Designing a minibinder against a Curtobacterium DUF3846 protein

The surface this binder covers on its target, a DUF3846 domain-containing protein from Curtobacterium, consists mostly of beta strands, with a loop and a little helix alongside. It offers hydrophobic side chains, polar and charged groups, and stretches of exposed backbone. The binder is a helical protein of 79 residues that meets this surface with its second and third helices.

Target sequence: MPLSATKIAPEAGQGFEGTAHNIPAGDTMNKTILTVADAHDIRWHEIDSDVVVLVPCNEPGCYIYGTQHLLTWGDLLQHKASVVTAQDTRIEVAKFAASDEVPESESRWYVSGFLCDDDIRLTPERVAFFTAHYNSAVALAAELNGESH

Starting binder: RNFKGGVVMDLKEELFGEYADELSSEEAVVIFNEIYDEYEELLDNGEITSEEFNELVKEDRERLIALQERLRAKEAAAQ

Predicted structure:
């Protein structure tokens, strides 16, 4: 989209970024970092596409509870409680945080499944694996939502 | 822990090694997320199990939180 949309949030309260600037070669460290308090504070339409956003994780079931999520342009804030994979199949227990785009009523733990390979064969072993882990994931999601005993 | 993937080992040295205290809290989170992304790639490629993935992430998360507390205290004292 915009070719010259390299905008950043003001760094008015921070010291200089002269230390450890080029630490990893990863794409993320070459970008401007914006920190916001929660998902409702994210204004993607006011943020350039090369800005990354840090948001505190306050969801106790999430794998990074107590630190921050890193979001790239347009991302919804997603918590994850479980990731299980068998080679070409991934099952996740996840939750989108409430925000302007995610109503509170829809901010609940859910199970998602994903097949990674378009030539995957559904062997009995793979189906049994998926079924067992799907059932476990459903139980975990219910527990995290307060819907189990 | 000593799996292949020199990228992960390099990132963990940057985050938790001898120069960790030169990071800002925000930079530490960015590096952690790069480590997490590498762990996801290893998981998807079958190089680590889901149990190994979860344990690695949990361990690194705990170390990161402790580091961030130290970095924030250092930054507050400097200003």
């Amino acid at each position: 989209m915009p070719l010259s949309a390299t905008k950043i949030a003001p760094e008015a309260g921070q010291g200089f970024e002269g230390t450890a600037h080029n630490i990893p070669a990863g794409d993320t460290m070459n970008k401007t970092i914006l920190t916001v308090a929660d998902a409702h504070d994210i204004r993607w339409h006011e943020i350039d596409s090369d800005v990354v956003v840090l948001v505190p994780c306050n969801e106790p079931g999430c794998y990074i509870y107590g630190t921050q999520h890193l979001l790239t342009w347009g991302d919804l804030l997603q918590h994850k409680a479980s990731v299980v994979t068998a080679q070409d199949t991934r099952i996740e227990v996840a939750k989108f945080a409430a925000s302007d785009e995610v109503p509170e009523s829809e901010s609940r733990w859910y199970v998602s499944g994903f097949l990674c390979d378009d030539d995957i064969r559904l062997t009995p072993e793979r189906v049994a694996f998926f079924t067992a882990h799907y059932n476990s994931a459903v139980a975990l999601a219910a527990e995290l939502n307060g819907e189990s005993h | 822990r000593n799996f292949k993937g020199g990228v992960v080992m390099d990132l963990k040295e940057e985050l938790f090694g001898e120069y960790a205290d030169e990071l800002s809290s925000e930079e530490a989170v960015v590096i952690f997320n790069e480590i997490y992304d590498e762990y996801e790639e290893l998981l998807d490629n079958g190089e680590i199990t889901s149990e190994e993935f979860n344990e690695l992430v949990k361990e690194d998360r705990e170390r990161l939180i402790a580091l961030q507390e130290r970095l924030r205290a250092k930054e507050a004292a400097a200003q």

All the structures and binding outcomes here are computed, and none has been measured. Each candidate is made by editing the best design so far and is compared with it, and only edits that bring a predicted improvement are carried forward. Edited positions always belong to the binder.

The first candidate changes V to L at position 30 in helix 2, where valine rests against target T28 and L70. In the prediction, it looks like neither a better nor a worse binder than the starting design, so valine stays. Leucine also reaches target I33 and L54 as the binder shifts, a reminder that added contacts need not add up to a benefit.

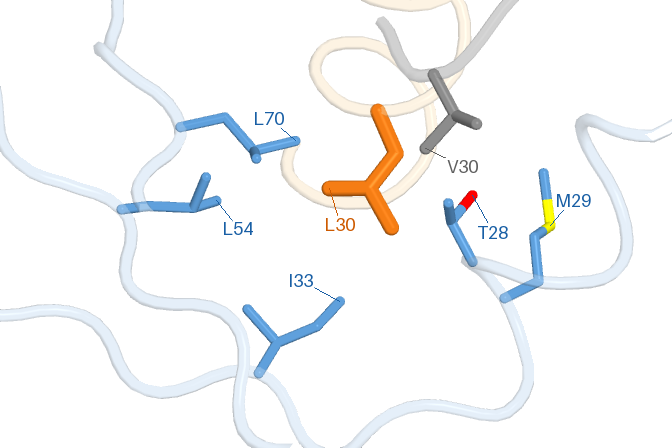
V to L at position 30 near target T28, I33, L54 and L70, with the old side chain gray, the new one orange and target residues blue. Throughout, dashed lines are the polar contacts of just the one model drawn; the text follows the consensus of the predictions, so the two can differ.

Next comes R to Y at position 61 in helix 3. Arginine lies against I64 in the target's loop and hydrogen bonds to the backbone of target Y65. Predicted binding deteriorates sharply. The binder can no longer be placed reliably, perhaps because a rigid ring cannot replace a flexible, positively charged hydrogen bond donor.

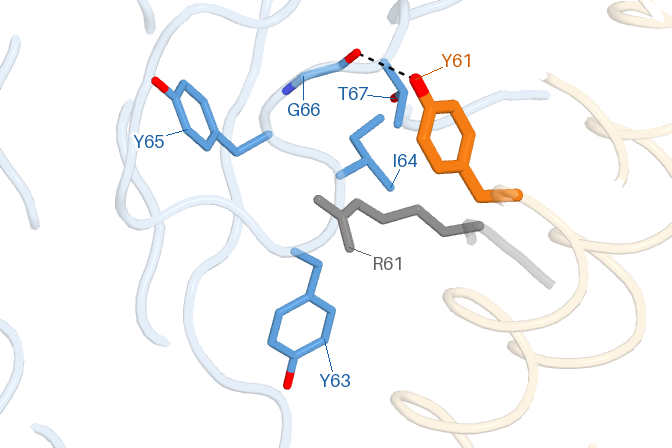
R to Y at position 61, beside target Y63, I64 and Y65.

Another candidate combines R to K at position 61, A to E at position 66 and R to L at position 72. Binder R61 holds the loop as described, A66 has no lasting contact, and R72 grazes target Q68. The predicted consequence for binding is a gain, and all three edits are carried forward. Lysine hydrogen bonds to the backbone of target Y63 and Y65 and lies against target I64 and T67. The binder resettles, losing some packing at target Y63 and G66, while its V30 reaches target L54, its F32 reaches target T67, and its N33 bonds to the backbone of target Q68. This candidate alone cannot divide the credit among the edits.

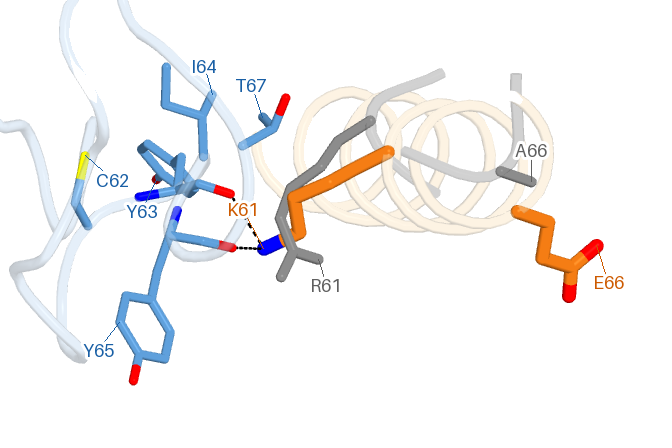
R to K at position 61 and A to E at position 66, with target Y63, I64, Y65 and T67.

Changing E to V at position 40 replaces a helix 2 glutamate that forms salt bridges with target K80 and R90. As modelled, this looks like a worse binder than the best design so far. Valine finds no stable partner, and binder V30 slips away from target I33 and L54. The likely cause is the loss of charge pairing.

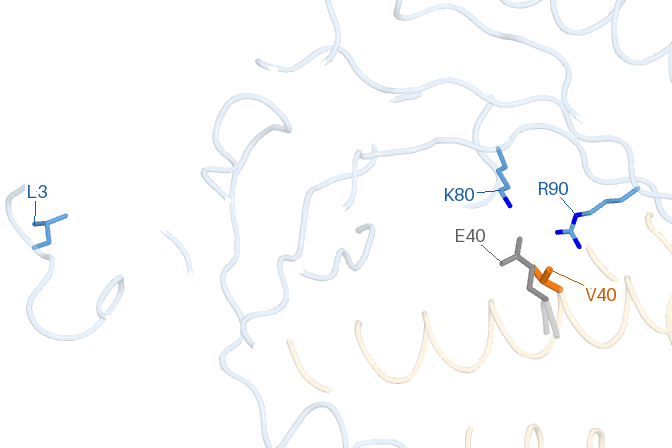
E to V at position 40, with target K80 and R90.

The next edits are E to L at position 27, E to M at position 34 and K to E at position 61. Neither glutamate now has a persistent contact, whereas the lysine bonds to the target loop's backbone. Computed binding falls steeply, and no dependable arrangement emerges. Glutamate cannot donate hydrogen bonds as lysine does, which makes position 61 the natural suspect, although the other edits may contribute.

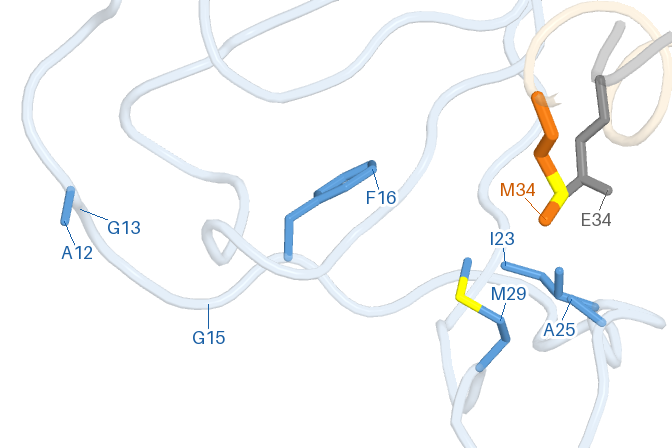
E to M at position 34, with target I23, A25 and M29 among the residues drawn.

One candidate pairs E to D at position 27 with E to Q at position 40. Binder E27 has no regular partner, and E40 pairs with target K80 and R90. The expected effect on binding is a large loss. The binder moves, and neither new side chain holds on to the target. Glutamine has roughly glutamate's shape without its charge, which may explain the result.

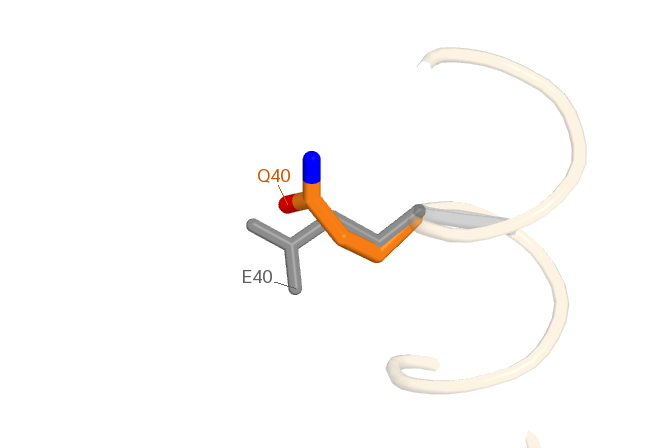
E to Q at position 40, with the old binder laid onto the new pose and no target residue near enough to draw.

Now V to E at position 30, N to D at position 33 and K to L at position 61 come together. The valine sits among target I33, L54 and L70, the asparagine bonds to the backbone of target Q68 and L70, and the lysine holds the loop. This variant is predicted to be a far worse binder, with no trustworthy placement. Any of the edits could be responsible, since one puts a charge in a hydrophobic patch and the others remove hydrogen bond donors.

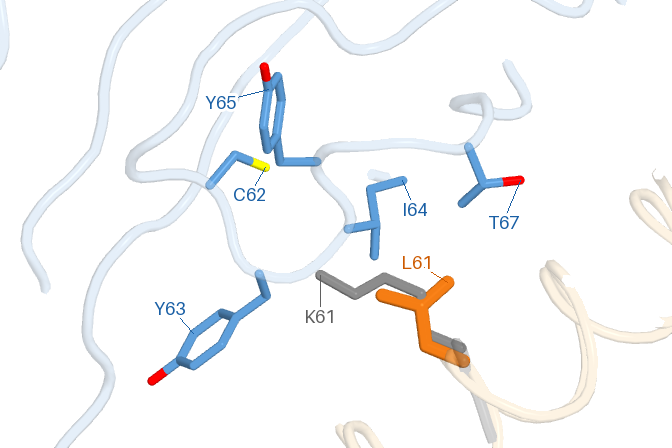
K to L at position 61, laid onto the earlier design's pose beside target Y63, I64, Y65 and T67.

The edit E to Q at position 40 then appears alone, again replacing the partner of target K80 and R90. Modelled binding deteriorates greatly, and the position of the binder becomes uncertain. Since both valine and glutamine fare poorly, the negative charge probably matters here. The contacts do not explain why glutamine does worse than valine.

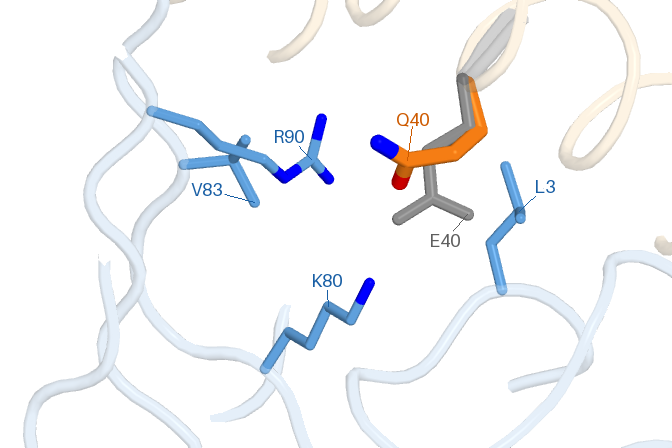
E to Q at position 40, laid onto the earlier design's pose near target K80, V83 and R90.

Changing K to R at position 61 restores the original residue, in place of a lysine that bonds to the backbone of target Y63 and Y65. The predicted result is a large loss of binding. Arginine keeps target I64 and Y65 but misses Y63 and T67, and the contacts gained earlier by binder V30, F32 and N33 disappear. This isolates the value of lysine in the current design. Positive charge is apparently not enough, and lysine's compact tip may fit the loop better than arginine's broad, flat one.

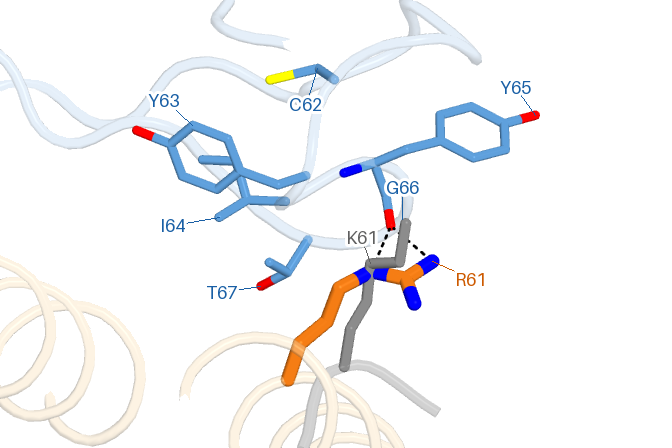
K to R at position 61, with target Y63, I64, Y65 and T67.

The following candidate has V to L at position 29 and D to G at position 44, both in helix 2. Valine touches target L54 and Q68, and aspartate forms a salt bridge with target R90. In the model it looks like a much worse binder. Leucine retains only target Q68, glycine just brushes target T85 and A86, and binder V30 and F32 lose packing. Added bulk, the missing charge and glycine's tendency to loosen helices are all plausible causes.

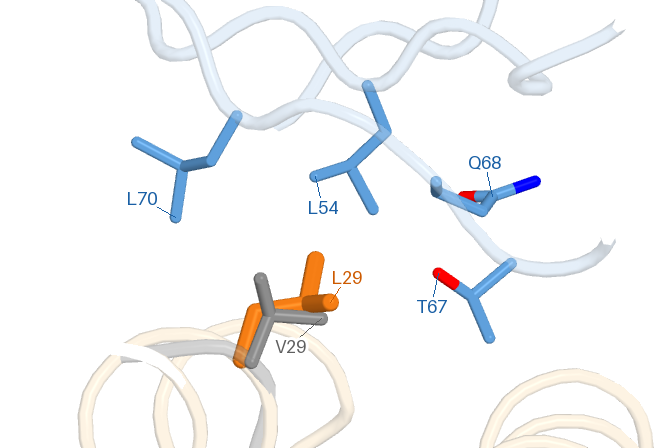
V to L at position 29 near target L54 and Q68, with the old binder laid onto the new pose.

Next, F to Y at position 32 accompanies D to K at position 44. Phenylalanine lies against target I64 and T67, while aspartate pairs with target R90. Predicted binding drops heavily, leaving no reliable picture of the complex. Lysine may repel target R90, or tyrosine's hydroxyl may be hard to accommodate, and the two effects cannot be separated.

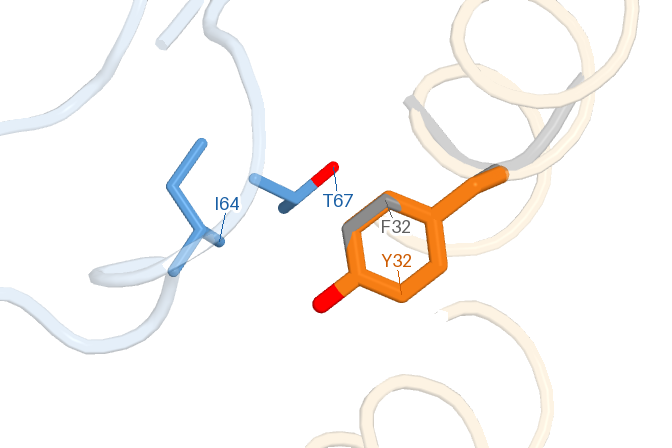
F to Y at position 32, laid onto the earlier design's pose beside target I64 and T67.

In helix 3, N to F at position 54 replaces an asparagine that both touches and hydrogen bonds to target Y63. The computed consequence is a loss of binding strength. Phenylalanine still touches the tyrosine but cannot make the bond, and helix 2 loses contacts as the binder shifts. A small polar group seems to suit this spot better than a large ring.

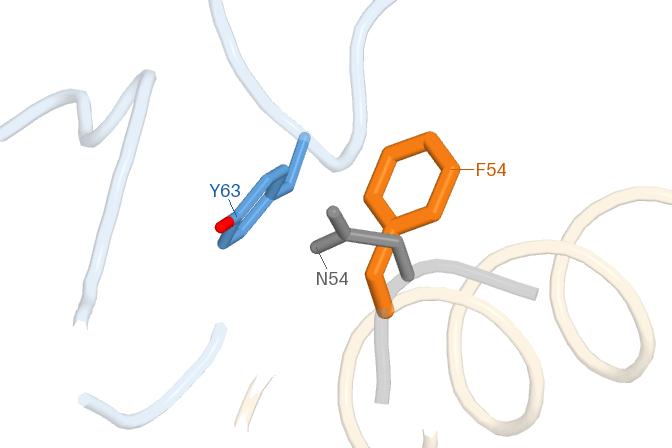
N to F at position 54, beside target Y63.

Nearby, F to K at position 53 is combined with V to I at position 57. Phenylalanine leans on target Y63, which the valine only skims. This variant is expected to bind far more weakly, and it has no convincing placement. Losing aromatic packing is a reasonable explanation, though the larger isoleucine could also play a part.

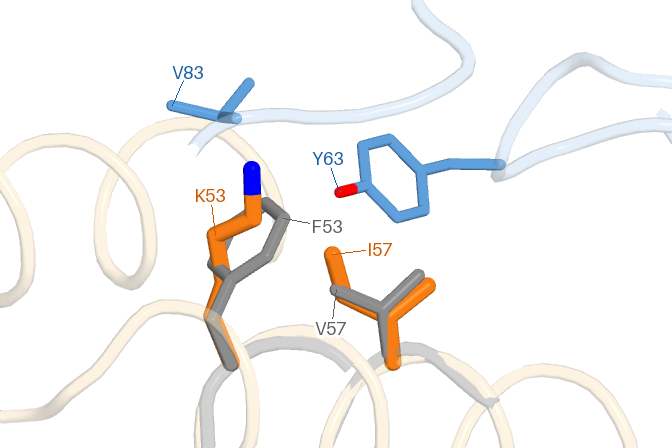
F to K at position 53 and V to I at position 57, laid onto the earlier design's pose near target Y63 and V83.

Back in helix 2 come Y to I at position 36 and D to G at position 37. Tyrosine contacts target I64, and aspartate contacts target P10. Predicted binding weakens. Isoleucine hardly reaches target Y63, and glycine hardly reaches target A20. The shifted binder gains contacts, including a hydrogen bond from its E40 to target Y63, but these apparently fail to repay the packing lost here and at binder V30 and F32.

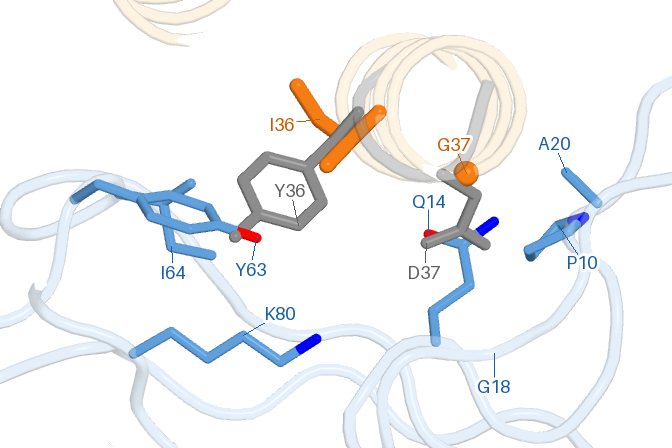
Y to I at position 36 and D to G at position 37, with target P10, A20, Y63 and I64.

Another candidate carries I to L at position 65 and R to K at position 70, both in helix 3. Isoleucine lightly touches target G66, and arginine has no lasting contact. The predicted effect on binding is a gain, and both edits are kept. Leucine grazes target G66 and T67, lysine has no steady partner, and binder Q68 loses its hydrogen bond to target T67. These contacts do not explain the improvement.

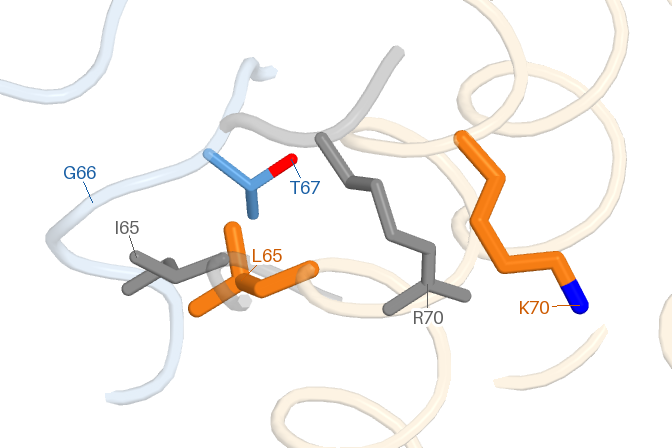
I to L at position 65 and R to K at position 70, with target G66 and T67.

Then L to Y at position 23, in a binder loop, joins E to D at position 27. Neither original residue engages the target consistently. As computed, this looks like a worse binder than the best design so far. Tyrosine finds no firm contact, and aspartate just reaches target I33. Binder E26 gains a hydrogen bond to target T35 and binder L65 settles on target T67, but binder V30 leaves target L54, so the shift may cost more than it brings.

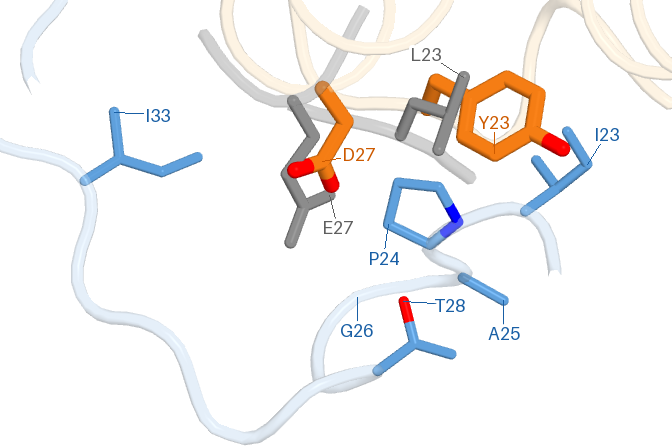
L to Y at position 23 and E to D at position 27, with target P24, A25, T28 and I33.

The edit V to S at position 29 replaces the valine lying against target L54 and Q68. Predicted binding improves, and serine is carried forward. It still touches target L54 and now hydrogen bonds to target Q68, while binder L65 rests against target T67. A small hydroxyl-bearing side chain probably suits this border between hydrophobic and polar surface.

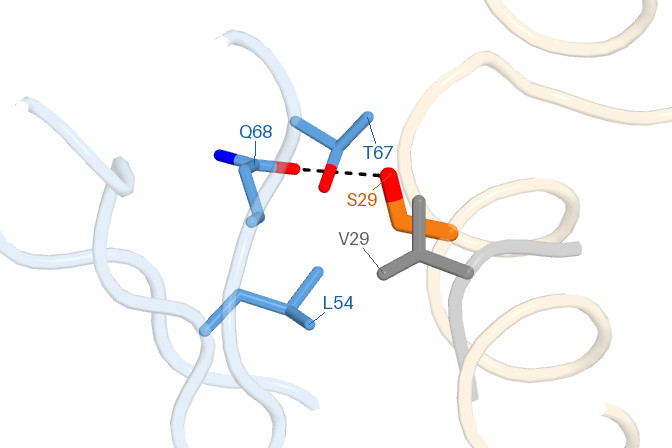
V to S at position 29, with target L54, T67 and Q68.

The edit S to E at position 29 replaces that serine, with its contact to target L54 and its bond to target Q68. The modelled consequence for binding is a loss. Glutamate touches target L54, T67 and Q68 and bonds to the backbone of that glutamine, so the contacts alone do not account for it. Confining a larger, charged group here may be costly.

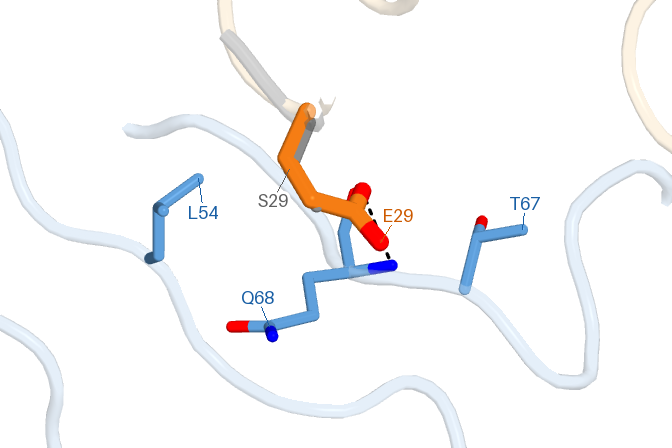
S to E at position 29, with target L54, T67 and Q68.

The best design overall is therefore the one with V to S at position 29, together with R to K at position 61, I to L at position 65, A to E at position 66, R to K at position 70 and R to L at position 72. It is predicted to bind far better than the starting design, and its interface is modelled with confidence.

Final binder: RNFKGGVVMDLKEELFGEYADELSSEEASVIFNEIYDEYEELLDNGEITSEEFNELVKEDKERLLELQEKLLAKEAAAQ

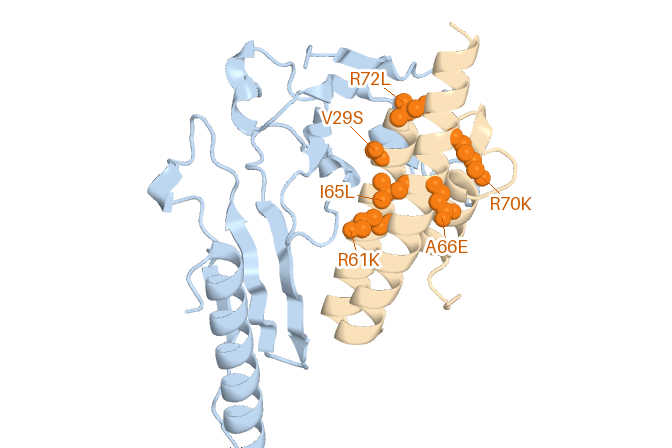
The whole final complex, with the target pale blue, the binder pale orange and the side chains that differ from the start as orange spheres.

For this target, the predictions favor a binder with lysine at position 61 to engage the backbone of target Y63 and Y65, glutamate at position 40 to pair with target K80 and R90, a small polar serine at position 29 beside target Q68, and asparagine at position 54 to bond with target Y63. Single edits support each of these choices. They also favor, less directly, keeping binder N33 against the target's strand backbone, binder D44 by target R90, and the binder's aromatic F32, Y36 and F53 around target Y63, I64 and T67. Position 30 suits a hydrophobic side chain, with valine and leucine about equal where compared.

The predictions argue against neutralizing position 40, treating arginine as interchangeable with lysine at position 61, and placing a large ring at position 54 or a long acidic side chain at position 29. Glycine in helix 2 and charges at hydrophobic contacts also look best avoided, although that evidence comes only from combined edits.